Antibody Fv design against archaeal translation initiation factor 1A

This site posed a problem of mixed chemistry: acidic and basic side chains lay among nonpolar ones, spread over strands, loops and a helix. A binder had to cover the nonpolar surface while finding partners for polar groups that it took away from water. All structures and binding outcomes described here came from computation, not from measurement.

The target was archaeal translation initiation factor 1A: MTTNFKKKKPKNFKKNKTFDPTQPIRLRLPRTGELLGVVDQRLGFGKTRVICSDKKIRVCRVPGKLRRSVSAYEGTFCIVKPWEVQSDEKGDVIYTYTRHQAALMQTKGYLKELES

The starting Fv was: VH: QVQLTESGPGLVAPSQSLSITCTVSGFSLSDSQMHWVRQPPGKGLEWLVVIGSLESKKYNSALKSRLSISKDNSKSQVFLKMNSLQTDDTAMYYCARGYSLYYWGQGTTLTVSS VL: DIELTQSPATLSVTPGDSVSLSCRASQSVPKMFHWYQQKSHESPRLLIKYGSELNSGIPSRFSGSGSGTDFTLSINSVETEDFGMYFCQQSDDPPLTFGGGTKLEIK

Binder residues are marked VH or VL and numbered sequentially along each chain, not by an antibody scheme. Each candidate was compared with the reference, the best design up to that point.

At the outset, VH Asp31 and VH Arg97 formed salt bridges with target Arg99 and Glu74. VH Leu54 lay against target Phe77, Ala102 and Gln106, and VH Tyr99 against target Val38 and Ile51. VL Tyr50 covered target Asp40, Arg49 and Ile57.

The first candidate had tyrosine in place of VH Ser32, in CDR-H1, and was predicted to be severely damaging. The serine had no persistent contact, whereas the tyrosine lay against target Glu74 and hydrogen-bonded to it. Further hydrogen bonds appeared elsewhere, so the contacts did not explain the loss.

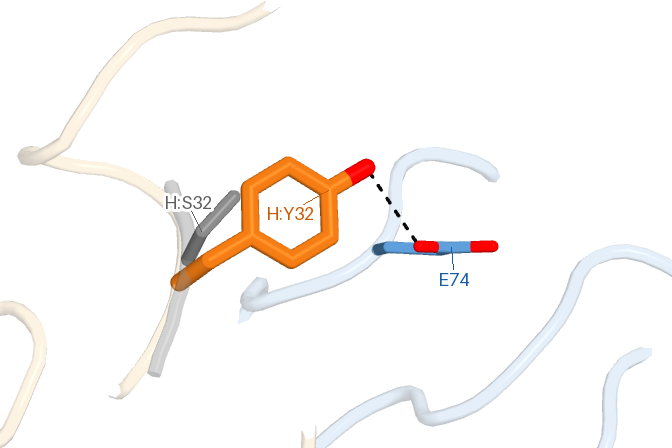
Tyrosine in place of VH Ser32 near target Glu74, with the old side chain gray, the new one orange and target residues blue. Only one of the repeated predictions is pictured each time, with dashes for its possible hydrogen bonds; the text counts only contacts that most of the models share.

Glutamine in place of VL Pro30, in CDR-L1, was predicted to be tolerated. The proline had made no lasting contact, and the glutamine only grazed target Asp54 and Lys55, perhaps too lightly to matter. The starting design remained the reference.

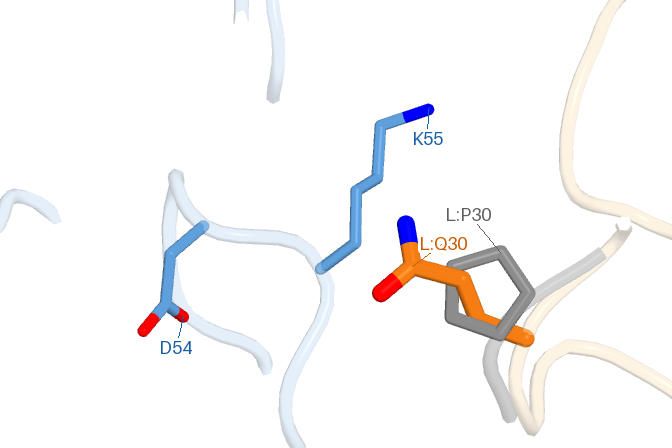
Glutamine in place of VL Pro30, with target Asp54 and Lys55.

Valine in place of VL Glu53 (CDR-L2) came together with lysine in place of VL Asp92 (CDR-L3). The predicted effect was positive, and both entered the reference. Valine rested against target Arg49 where glutamate had formed a salt bridge. Lysine kept the backbone hydrogen bond to target Lys55 but gave up the aspartate's salt bridge. Exposed ion pairs often contribute little because water competes for them, which may explain why these were dispensable. Neither replacement could be credited alone.

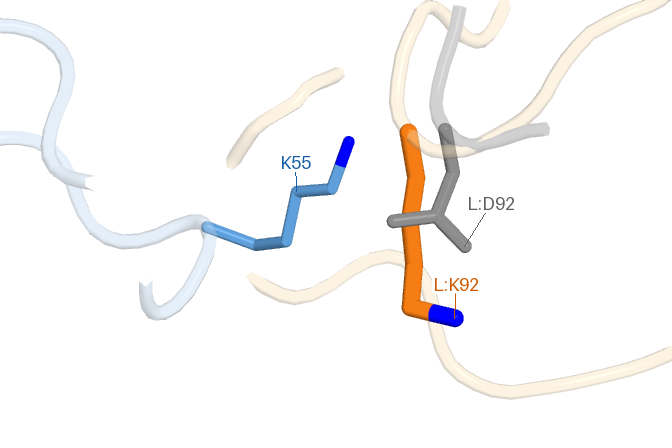
Lysine in place of VL Asp92, with target Lys55.

With arginine in place of VH Lys58, in CDR-H2, the predicted effect was neutral. The lysine had brushed target Glu115 and Ser116, and the arginine settled against Ser116. The charge was unchanged, and the replacement was not kept.

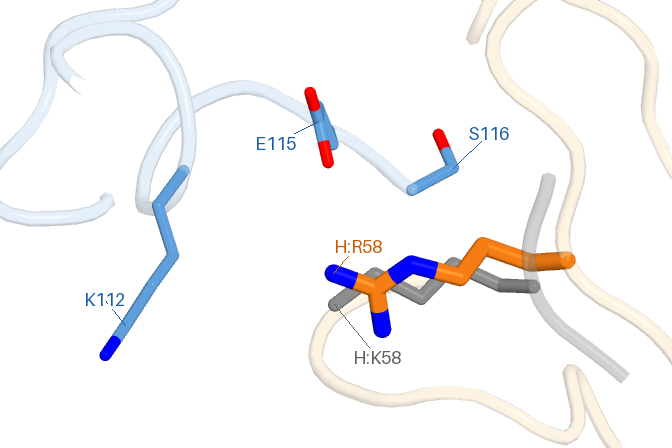
Arginine in place of VH Lys58, with target Lys112, Glu115 and Ser116.

Threonine in place of VH Tyr99 (CDR-H3), combined with leucine in place of VL Lys92, had a strongly negative predicted effect. No reliable binding arrangement emerged, so the new contacts were unknown. Threonine was probably too small to cover target Val38 and Ile51 as the ring had, but the leucine may also have contributed.

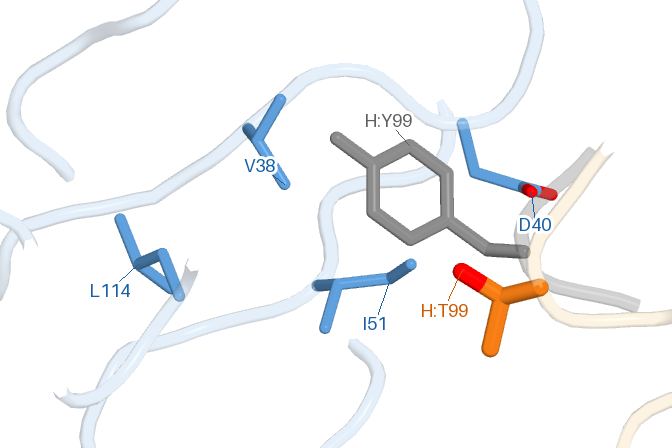
Threonine in place of VH Tyr99, overlaid on the earlier design's pose, with target Val38, Asp40, Ile51 and Leu114.

Glutamate in place of VH Ser30, in CDR-H1, was predicted to be tolerated. A backbone hydrogen bond to target Arg99 gave way to side-chain contact and a salt bridge. VH Asp31 already paired with that arginine, so another acid may have had little to add. Serine was retained.

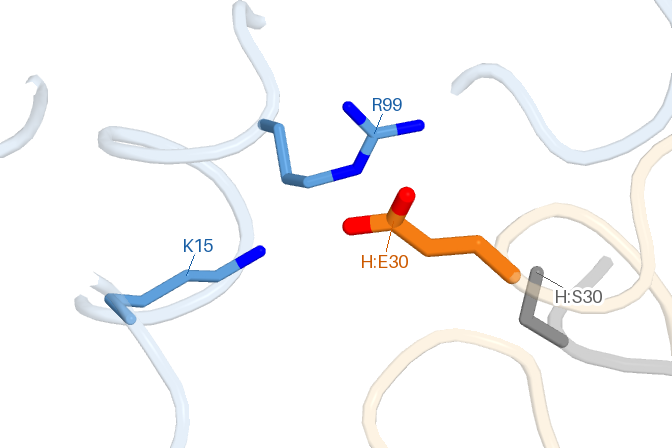
Glutamate in place of VH Ser30, with target Lys15 and Arg99.

The next candidate carried tyrosine in place of VH Ser56 (CDR-H2) and methionine in place of VL Val53. It was predicted to be tolerated, leaving the reference unchanged. Like the serine, the tyrosine touched and hydrogen-bonded to target Glu115, and it also reached Phe77, Gln106 and Leu111. The methionine made only faint contact with target Arg49. The Fv shifted, so that CDR-H1 engaged target Glu74 but lost its bonds to Arg99, and VH Leu54 left target Phe77. Gains and losses apparently cancelled.

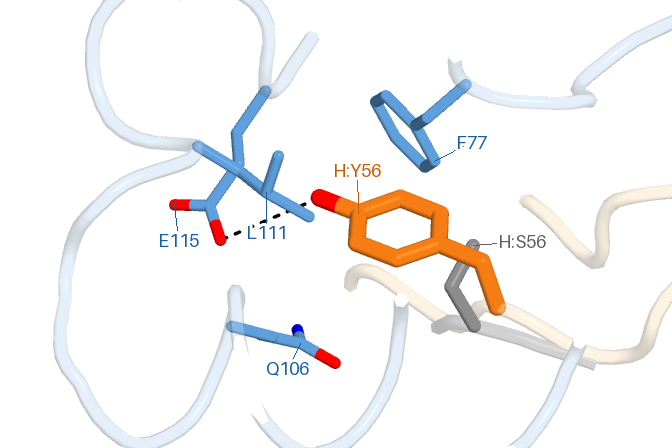
Tyrosine in place of VH Ser56, with the old binder overlaid on the new pose and target Phe77, Gln106, Leu111 and Glu115.

Glutamate in place of VH Asp31 (CDR-H1), together with valine in place of VH Tyr99, was predicted to be highly damaging. The glutamate lay against target Tyr73 and no longer formed the salt bridge with Arg99. The valine touched target Ile51 but not Val38, and VH Leu54 lost its backbone bond to target Gln106. Either replacement could have been responsible, although both candidates lacking the VH Tyr99 ring had fared very poorly.

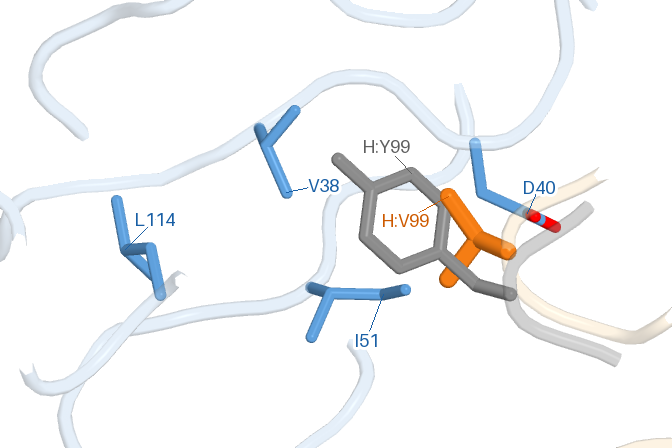
Valine in place of VH Tyr99, with target Val38, Asp40, Ile51 and Leu114.

Glycine in place of VH Ser56 was predicted to be advantageous and was carried forward. The serine's contacts with target Glu115 were exchanged for a backbone hydrogen bond. VH Ser53 and VH Leu54 also formed backbone bonds to Glu115, with the leucine now lying against it and giving up its bond to target Gln106. Glycine permits turns that other residues resist, and it probably let the CDR-H2 backbone close around the glutamate.

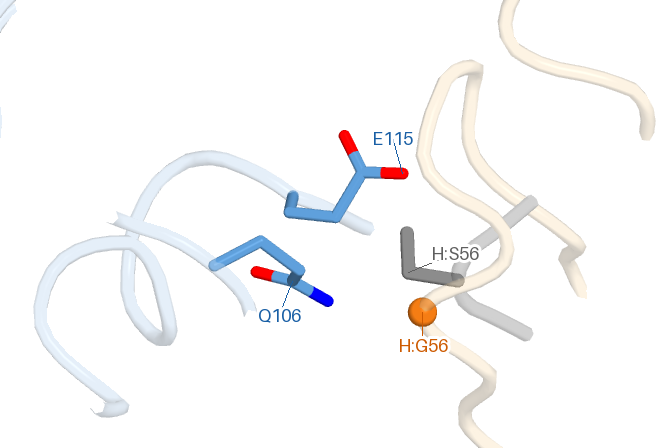
Glycine in place of VH Ser56, with target Gln106 and Glu115.

For arginine in place of VH Gly56, the predicted effect was negative. The arginine touched target Gln106 and formed a salt bridge with Glu115, but the backbone bonds from VH Ser53 and VH Leu54 to Glu115 disappeared. The ion pair seemed a poor substitute for the backbone arrangement, and glycine stayed.

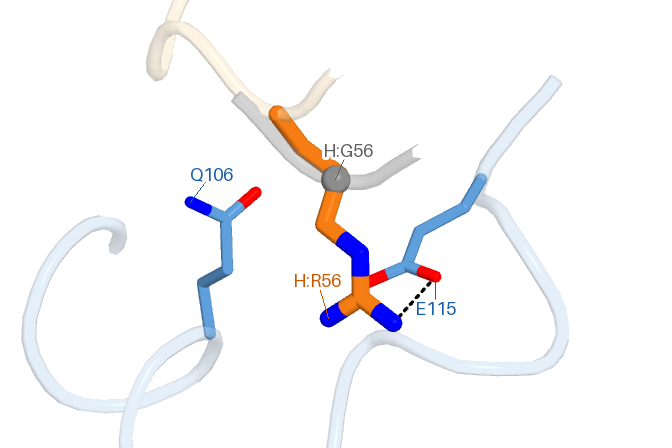
Arginine in place of VH Gly56, with target Gln106 and Glu115.

Asparagine in place of VL Pro30 had a positive predicted effect and joined the reference. Where proline had offered no regular contact, asparagine hydrogen-bonded to the backbone of target Lys55. Being shorter and less flexible than the glutamine tried earlier, it may have placed its amide more precisely.

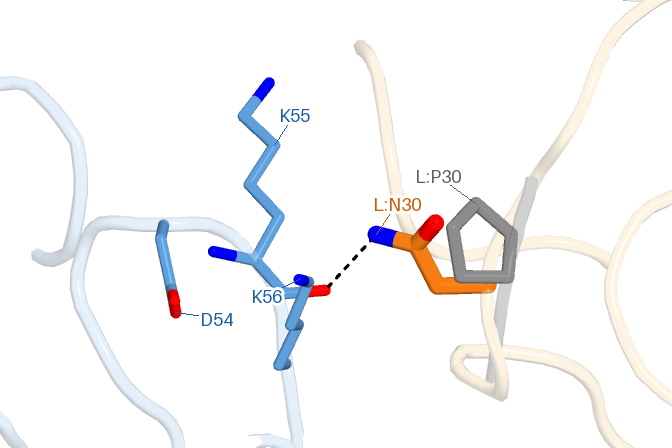
Asparagine in place of VL Pro30, with target Asp54, Lys55 and Lys56.

Tyrosine in place of VH Ser32, retried on this reference, was predicted to be damaging. The ring again lay against target Glu74, this time without a hydrogen bond, where serine had made no sustained contact. Its bulk may have crowded an acid already served by CDR-H3, though the contacts did not establish this.

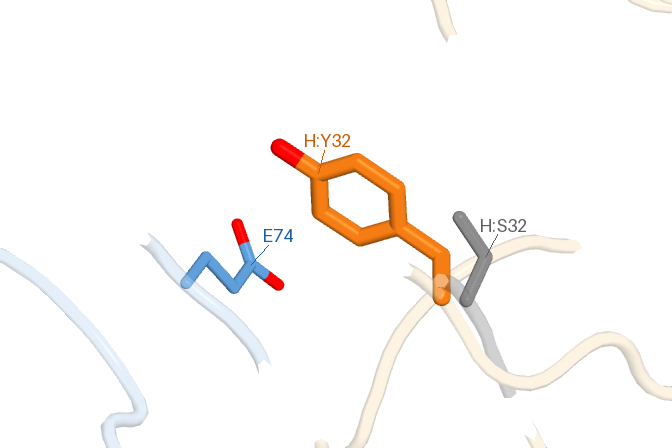
Tyrosine in place of VH Ser32, with target Glu74.

Glutamate in place of VH Ser30 was also revisited, with a neutral predicted effect. The serine now only skimmed target Arg99, while the glutamate lay along it and formed a salt bridge. The added charge again appeared redundant and was not adopted.

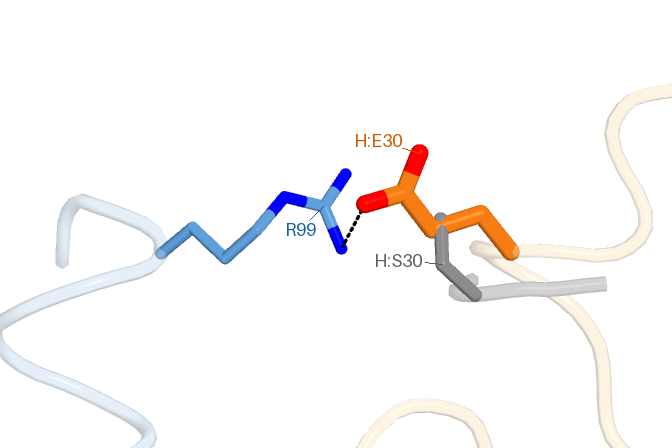
Glutamate in place of VH Ser30, with target Arg99.

Proline in place of VH Gln33, in CDR-H1, was predicted to be tolerated. The glutamine's hydrogen bond to target Ser116 vanished with nothing in its stead, suggesting that it had contributed little. The reference kept glutamine.

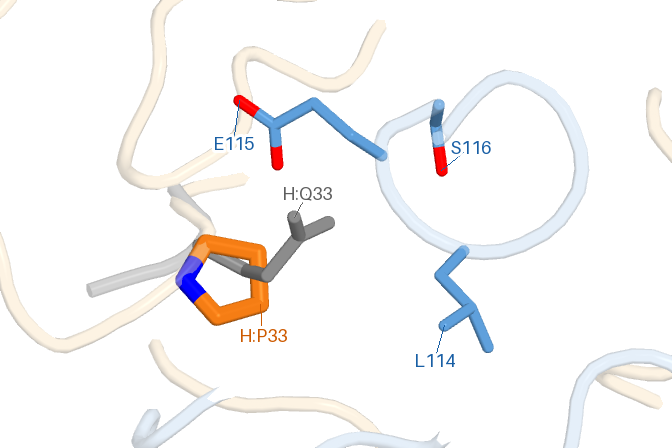
Proline in place of VH Gln33, with target Leu114, Glu115 and Ser116.

Histidine in place of VH Gly56, paired with glutamine in place of VL Asn30, had a sharply negative predicted effect. Histidine lay against target Glu115, but the backbone bonds from VH positions 53, 54 and 56 were lost. Glutamine bonded to the backbone of target Asp54 instead of Lys55. Both replacements undid earlier gains, and their shares could not be separated.

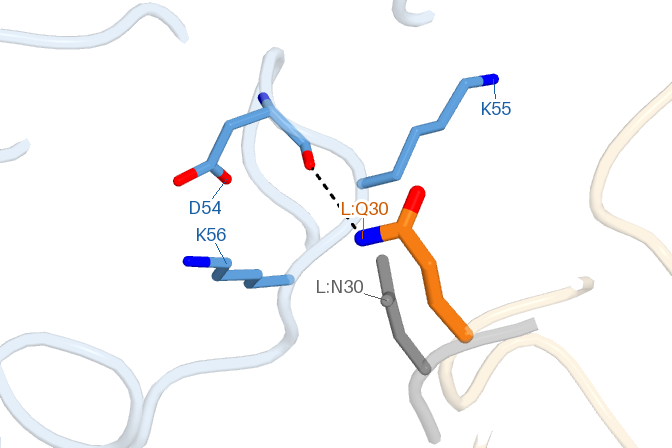
Glutamine in place of VL Asn30, with target Asp54, Lys55 and Lys56.

The best design overall carried VH Gly56, VL Asn30, VL Val53 and VL Lys92. It was predicted to bind far better than the start, with a confidently modelled interface.

Its sequence was: VH: QVQLTESGPGLVAPSQSLSITCTVSGFSLSDSQMHWVRQPPGKGLEWLVVIGSLEGKKYNSALKSRLSISKDNSKSQVFLKMNSLQTDDTAMYYCARGYSLYYWGQGTTLTVSS VL: DIELTQSPATLSVTPGDSVSLSCRASQSVNKMFHWYQQKSHESPRLLIKYGSVLNSGIPSRFSGSGSGTDFTLSINSVETEDFGMYFCQQSKDPPLTFGGGTKLEIK

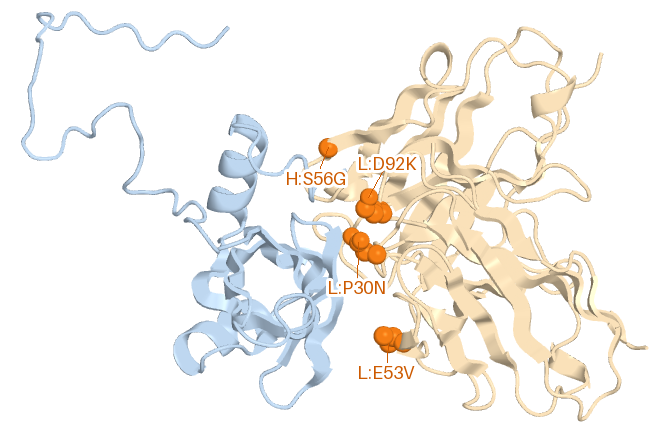
The whole final complex, with the target pale blue, the binder pale orange and side chains that differ from the start as orange spheres.

The predictions favored glycine at VH 56, with the CDR-H2 backbone bonding to target Glu115, and a short amide at VL 30 for the backbone of target Lys55. Valine at VL 53 and lysine at VL 92 were favored as a pair over the original acids. The best design also kept VH Leu54 and VL Tyr50 for packing, VH Asp31 for target Arg99, and VH Arg97 and VH Tyr102 for target Glu74, though none was tested alone. An aromatic ring at VH 99 appeared important for covering target Val38 and Ile51, on evidence from paired replacements only. The predictions argued against shrinking that ring, placing tyrosine at VH 32 or exchanging VH Gly56 for a bulky residue, and an added salt bridge did not by itself improve predicted binding.